How does a small binding protein grip a surface that mixes acidic side chains, aromatic rings and polar loops? Each calls for different chemistry, and any polar group stripped of water needs a new partner. That is the problem at this site on gamma-L-glutamyl-butirosin B gamma-glutamyl cyclotransferase from Devosia sp. Every structure and outcome here is computed rather than measured.

The target: MTRLFVYGTLKRGCSNHAQLEGQRYLGPARTVAGYALYGLEGYPGLVRTGEGGDMVSGEVWEVDEQRLAKLDQFEGVDEGLYRRDAIGLEAPFDRDRVEAYHYLRGLEYRRKVSGDWVG

The starting binder, a nanobody: QVQLVESGGGSAQPGGSLRLSCAVSGSISIRMYIGWFRQAPGKQRELVARIFIGNGVINYADSVKGRFTISRDNGWNTVYLQSNSLKPEDSAVYYCNVRRLLAGTPESINYWGQGTQVTVSS

Structure prediction before any mutation:
């Protein structure tokens, strides 16, 4: 089982939430400062910015290995679109490893968007 | 790899309806279009309807707007085309298609089903 922070279309009420069907919702969460969301082709990309970065709102889910492999494919990990890696969260999710999909492609002509993705 | 199997084709009278289904197996991704094309004898294969998985946006060919509706289940395991008010001009082989957009390149990979025949009587 892996704890996964989701911040975009995988969230409850968002367009691709069904990709988490059968997985366990653990609760709402927010990153520590030092991240940003960028708008892509109708879905967001999370990047680590460090100083001057935002807090990003989302949810933590507990995901089994089979589903996690499917999510990696869905997020294009093998193509270098996203990388699944640790993310720094505020309490109560700050005591154990939580992972998220970090966007790896270029940000030229991309716009920074709200750290609270809706859609 | 994506595999696509169409069903639900057949014969209809003008004004009738058919519901096409596409069973989707394999890996889907956020950068995919999934939808329907058709090809009548002697004509080029043409888009009928498609959905972009990343944002859910749907596009229809002008010739089917208001008559055809594309839909899907929550997990993208099945994609449907509800084809209403059928006309003889709708007679064609209908193909399910997935177009995977590759990261960092304008290239794409297309996956096709084997097609299902729709025949509307004149």
């Amino acid at each position: 089982m892996t704890r996964l922070f989701v911040y975009g279309t995988l969230k409850r009420g968002c367009s691709n939430h069904a990709q988490l069907e059968g997985q366990r919702y653990l609760g709402p969460a927010r990153t520590v400062a030092g991240y940003a969301l960028y708008g892509l082709e109708g879905y967001p990309g999370l990047v680590r910015t460090g100083e001057g970065g935002d807090m990003v709102s989302g949810e933590v889910w507990e995901v089994d290995e089979q589903r996690l492999a499917k999510l990696d494919q869905f997020e294009g990990v093998d193509e270098g679109l996203y990388r699944r890696d640790a993310i720094g969260l505020e309490a109560p999710f700050d005591r154990d490893r939580v992972e998220a999909y970090h966007y790896l492609r270029g940000l030229e002509y991309r716009r920074k968007v709200s750290g609270d993705w809706v859609g | 790899q994506v595999q696509l199997v169409e069903s639900g084709g057949g014969s209809a009278q003008p004004g009738g309806s058919l519901r096409l289904s596409c069973a989707v197996s394999g890996s889907i991704s956020i950068r995919m279009y999934i939808g329907w094309f058709r090809q009548a004898p002697g004509k080029q294969r043409e888009l009928v309807a498609r959905i972009f998985i990343g944002n859910g946006v749907i596009n229809y060919a002008d010739s089917v707007k208001g008559r055809f509706t594309i839909s899907r289940d929550n997990g993208w395991n099945t994609v449907y085309l509800q084809s209403n008010s059928l006309k003889p001009e709708d007679s064609a082989v209908y193909y399910c298609n997935v177009r995977r957009l590759l990261a960092g390149t304008p290239e794409s990979i297309n996956y096709w089903g084997q097609g299902t025949q729709v025949t509307v009587s004149s």

Numbering is sequential along each chain, not by antibody convention. Each design mutates the best one so far, called the parent sequence.

Introduced into the parent sequence, asparagine in place of Arg31 and tyrosine in place of Gly54 produce a large loss in predicted binding. Arg31, in the binder's CDR1 loop, forms a salt bridge with target Glu41, while Gly54 in CDR2 grazes target Thr9, Asn16 and Tyr43. The mutant cannot be placed reliably on the target. Lost charge or added bulk could be responsible, and neither mutation is kept.

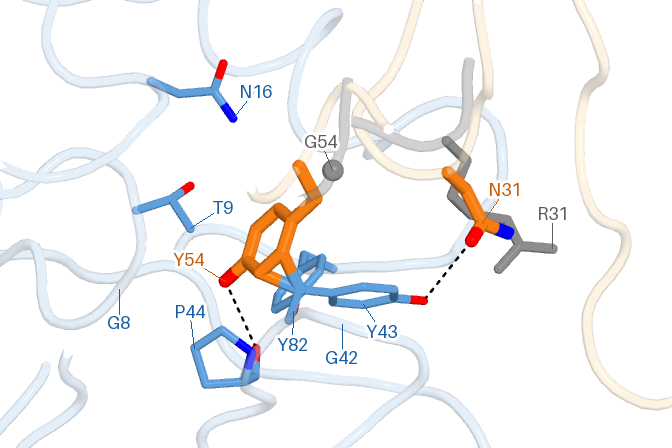
Asparagine in place of Arg31 and tyrosine in place of Gly54, with old side chains gray, new ones orange, and target residues including Asn16 and Tyr43 blue. Throughout, dashed lines are the polar contacts of just the one model drawn; only those that persist from model to model count as bonds in the text.

The model says aspartate in place of Ile53 greatly weakens the interface. This CDR2 isoleucine rests against target Phe74, and its backbone hydrogen-bonds to target Asn16. No convincing complex emerges with aspartate, perhaps because burying a carboxylate beside an aromatic ring is costly. The parent sequence stands.

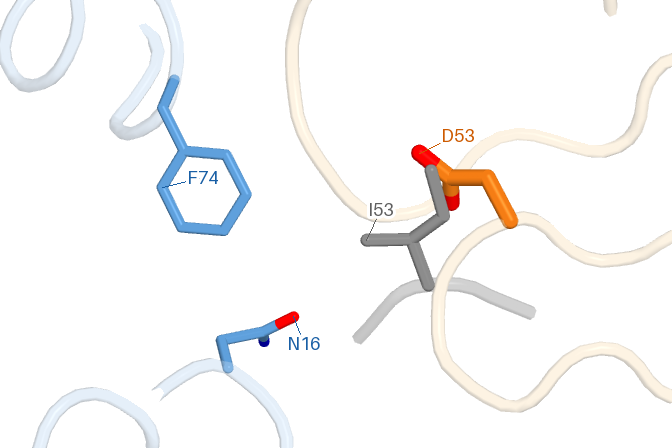
Aspartate in place of Ile53, near target Asn16 and Phe74.

Our calculations indicate that asparagine in place of Ser29 and arginine in place of Ile30 strongly favor complex formation. Both CDR1 positions keep touching target Phe74, and Asn29 adds a hydrogen bond to target Glu79. Arg30 preserves the backbone hydrogen bond to Phe74 and the packing against target Tyr43, adding a hydrogen bond to target Thr9 and a salt bridge with target Glu75. Arginine's long stem plausibly replaces isoleucine while its tip reaches polar partners, although the credit cannot be divided between the mutations. Both are carried forward.

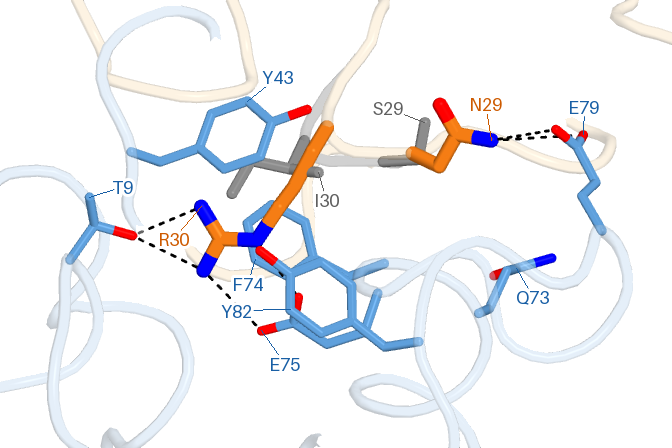
Asparagine in place of Ser29 and arginine in place of Ile30, near target Thr9, Phe74, Glu75 and Glu79.

Against the parent sequence, a design with tyrosine in place of Arg31, valine in place of Ile53 and alanine in place of Gly56 is predicted to lose heavily on binding. It removes the charge paired with target Glu41, trims the side chain on target Phe74 and adds a methyl group near target Ser15. Without a dependable structure the cause stays open, and all three are dropped.

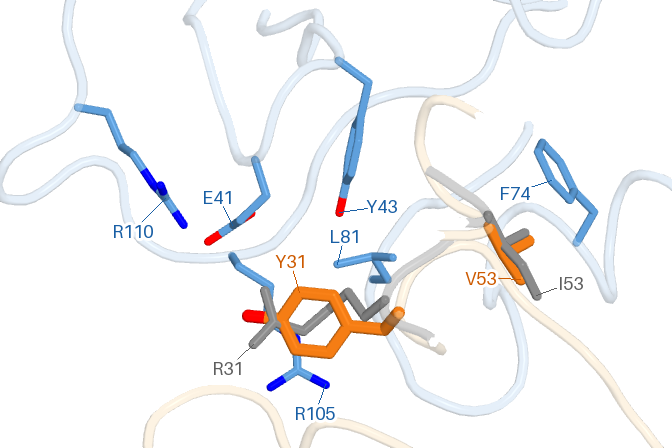
Tyrosine in place of Arg31 and valine in place of Ile53, near target Glu41, Phe74 and Leu81.

Introducing glutamate in place of Arg100 produces a steep loss in predicted binding. This CDR3 arginine forms a salt bridge with target Glu79, so reversing its charge probably turns attraction into repulsion. The model finds no trustworthy arrangement, and the mutation is discarded.

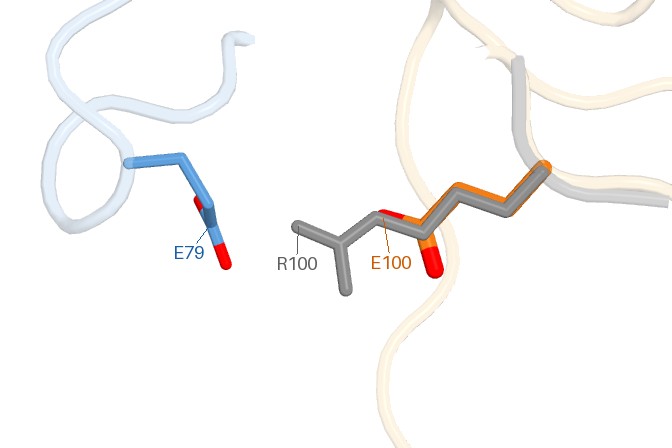
Glutamate in place of Arg100, near target Glu79.

The model says threonine in place of Ile53 strengthens the interface. The backbone hydrogen bond to target Asn16 survives, the packing against target Phe74 goes, and binder Arg72 gains a hydrogen bond to the backbone of target Ser15. A small, neutral side chain may let the loop settle differently, though the contacts do not clearly explain the gain. Thr53 joins the parent sequence.

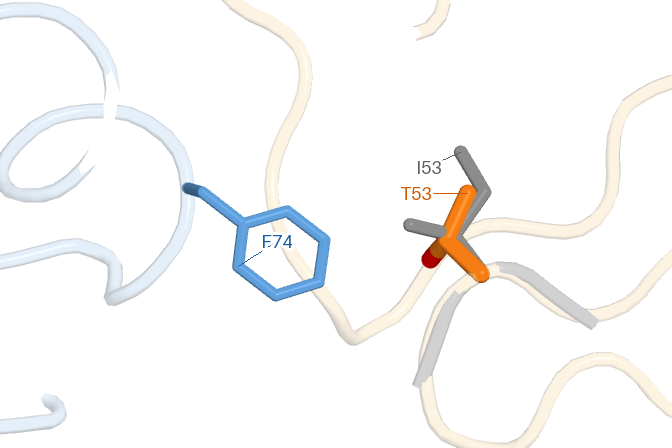
Threonine in place of Ile53, near target Phe74.

Our calculations indicate that serine in place of Phe52 strongly disfavors complex formation. The CDR2 ring lies against target Glu41 and Tyr43, whereas serine makes no lasting contact, presumably because it is too short. Phe52 stays.

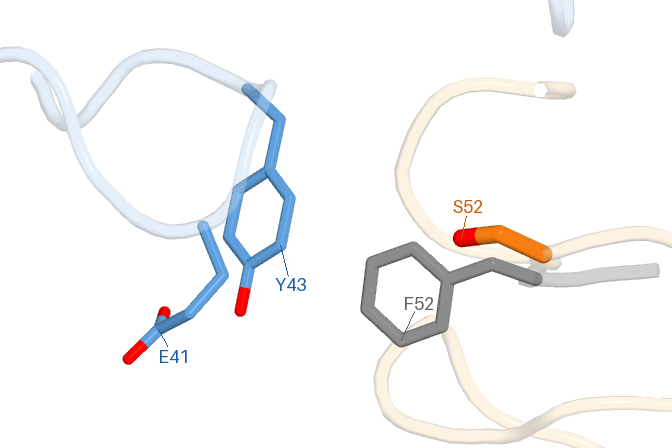
Serine in place of Phe52, near target Glu41 and Tyr43.

Against the parent sequence, serine in place of Asn55 is expected to win on binding. Either CDR2 residue touches target Gly42 and hydrogen-bonds through its backbone to target Ser15. Elsewhere, binder Arg72 gains a hydrogen bond to target Asn16, while binder Phe52 loses contact with target Tyr43. The smaller side chain may simply fit more easily, and it is kept.

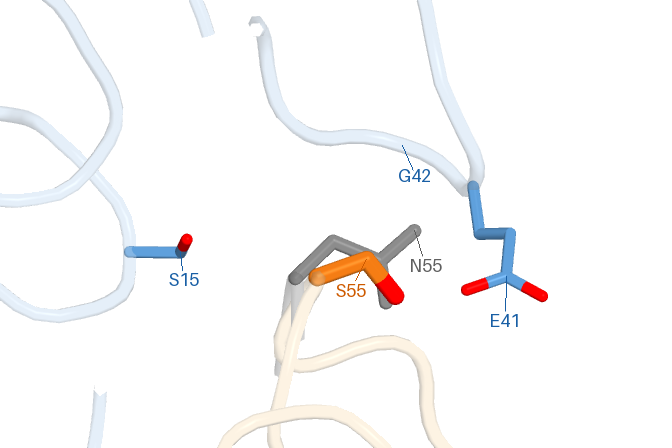
Serine in place of Asn55, near target Ser15, Glu41 and Gly42.

Introduced into the parent sequence, glutamate in place of Leu101 lowers predicted binding. The CDR3 leucine only brushes target Glu41, and glutamate finds no consistent partner. Repulsion between the two acids is a plausible cause, and leucine remains.

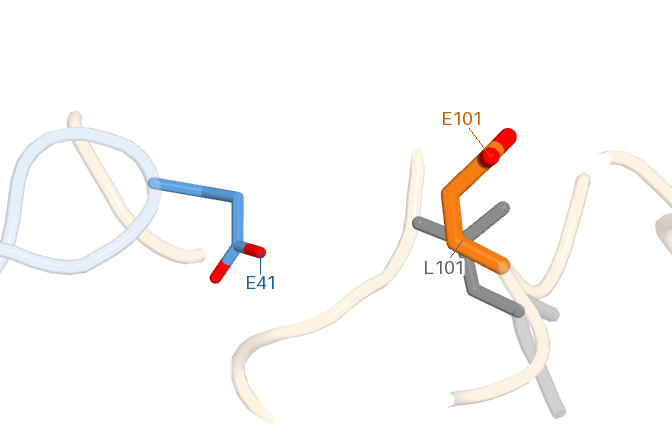
Glutamate in place of Leu101, near target Glu41.

The model says lysine in place of Arg100 leaves the interface about as strong as before. Lysine keeps the salt bridge with target Glu79, suggesting that either positive group will serve. The parent sequence is unchanged.

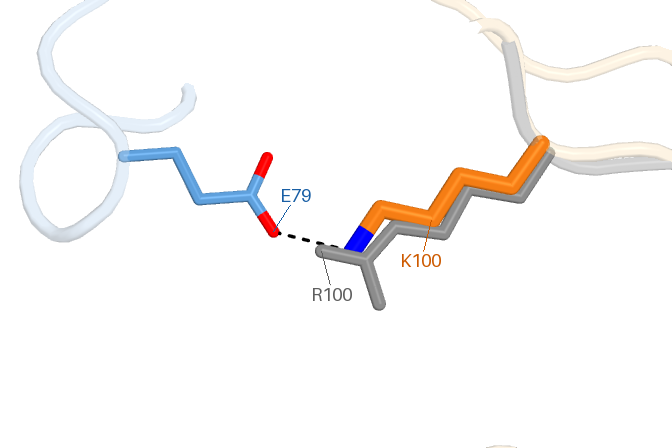
Lysine in place of Arg100, near target Glu79.

Our calculations indicate that lysine in place of Ser27, methionine in place of Ile34 and lysine in place of Arg100 together favor complex formation. In CDR1, Ser27 hardly reaches target Gln73, but Lys27 lies along it and forms a salt bridge with target Asp78. Position 34 has no persistent target contact either way, and Lys100, neutral on its own, still pairs with target Glu79. The new salt bridge could explain the gain, but so could an indirect effect of Met34. All three are carried forward.

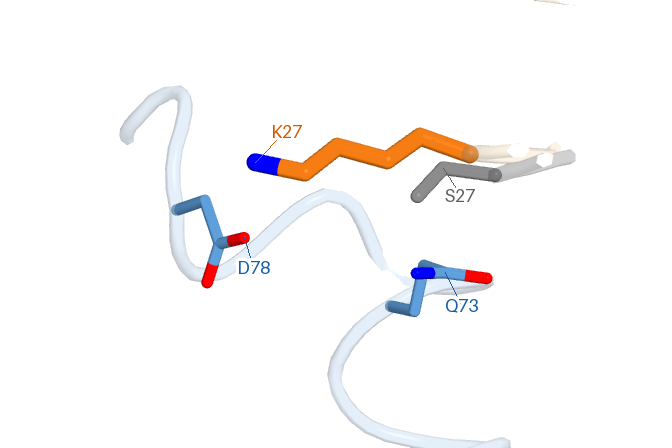
Lysine in place of Ser27, near target Gln73 and Asp78.

Against the parent sequence, leucine in place of Ser55 is predicted to lose on binding by a wide margin. Serine sits against target Ser15 and Gly42, and the leucine variant yields no reliable complex. This spot accepts asparagine and prefers serine, so leucine may be too bulky and nonpolar. Ser55 stays.

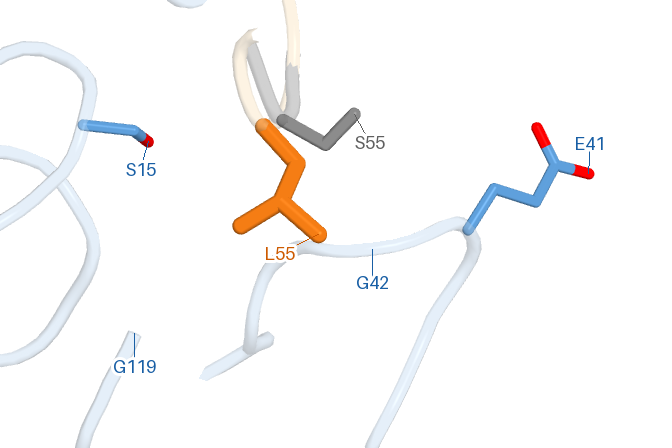
Leucine in place of Ser55, near target Ser15, Glu41 and Gly42.

Introducing threonine in place of Gly54 and methionine in place of Ala103 produces a large loss in computed binding. Gly54 lies close to target Thr9, Asn16 and Gly42, while Ala103 in CDR3 skims target Arg105. Either larger side chain might crowd the target, but the mutant's placement is too uncertain to tell. Neither is kept.

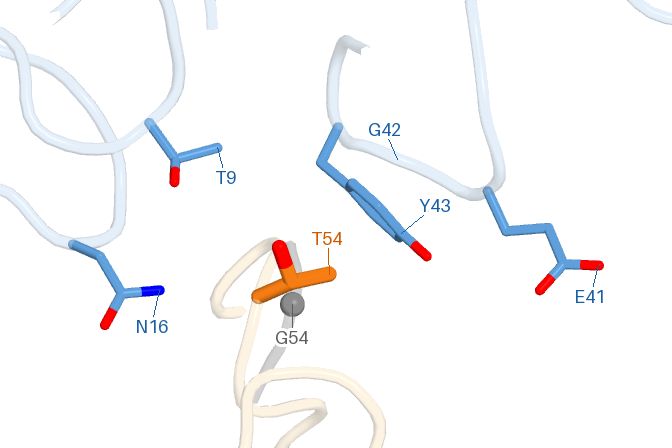
Threonine in place of Gly54, near target Thr9, Asn16 and Tyr43.

The model says leucine in place of Lys27 and asparagine in place of Gly54 sharply weaken the interface. Leucine cannot form the salt bridge with target Asp78, and asparagine needs room among the target loops beside Gly54. Both effects may contribute. No credible complex results, and the parent sequence stands.

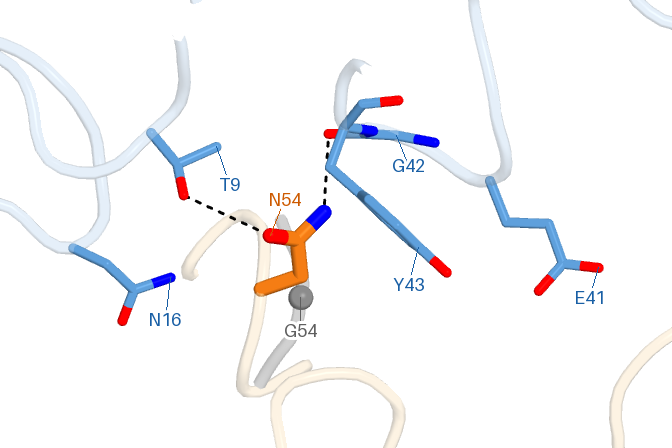
Asparagine in place of Gly54, near target Thr9, Asn16 and Gly42.

Our calculations indicate that arginine in place of Gly54 and glycine in place of Ala103 strongly disfavor complex formation. Both original residues touch the target only lightly, yet the mutant has no well-defined binding position and is dropped. Every design that replaces Gly54 fares badly, suggesting a tight space or a backbone shape suited to glycine, although each also carries a second mutation.

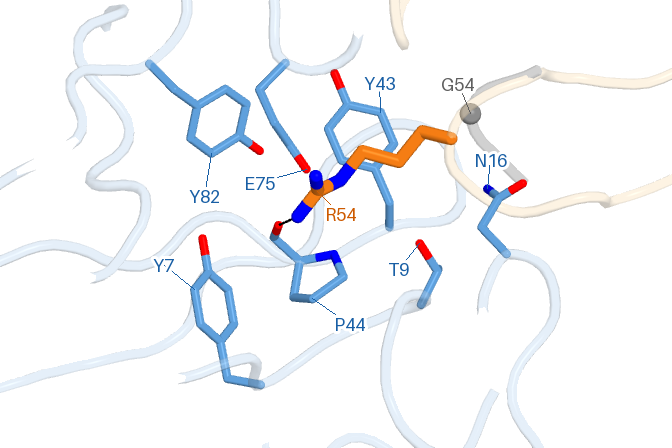
Arginine in place of Gly54, near target Tyr7, Tyr43, Glu75 and Tyr82.

The best design overall carries Lys27, Asn29, Arg30, Met34, Thr53, Ser55 and Lys100. Its interface is confidently modelled, and it is predicted to bind far better than the starting nanobody.

Its sequence: QVQLVESGGGSAQPGGSLRLSCAVSGKINRRMYMGWFRQAPGKQRELVARIFTGSGVINYADSVKGRFTISRDNGWNTVYLQSNSLKPEDSAVYYCNVRKLLAGTPESINYWGQGTQVTVSS

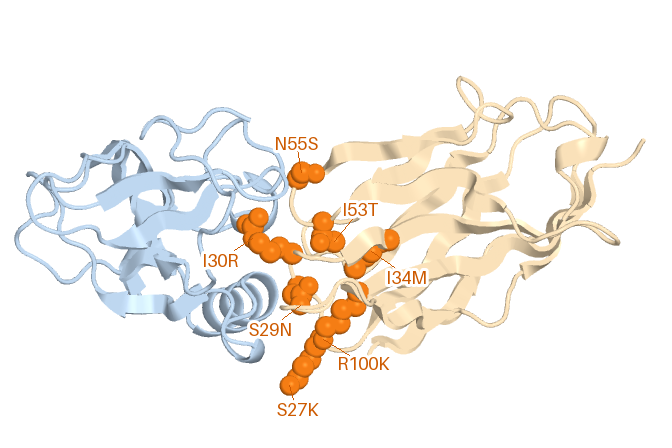
The final complex, with the target pale blue, the binder pale orange and the side chains that differ from the start as orange spheres.

For this target, the predictions favor positive side chains facing its acids: binder Lys27 at Asp78, Arg30 at Glu75, Arg31 at Glu41, and lysine or arginine at position 100 for Glu79. They also favor covering the target's aromatic rings, with binder Asn29 and Arg30 against Phe74 and the large ring of binder Phe52 against Tyr43. The next stretch of CDR2 does best small and uncharged, with threonine at 53, serine at 55 and probably glycine at 54. The predictions argue against acids at binder positions 53, 100 and 101, shrinking Phe52 to serine, and adding bulk at 54 or 55.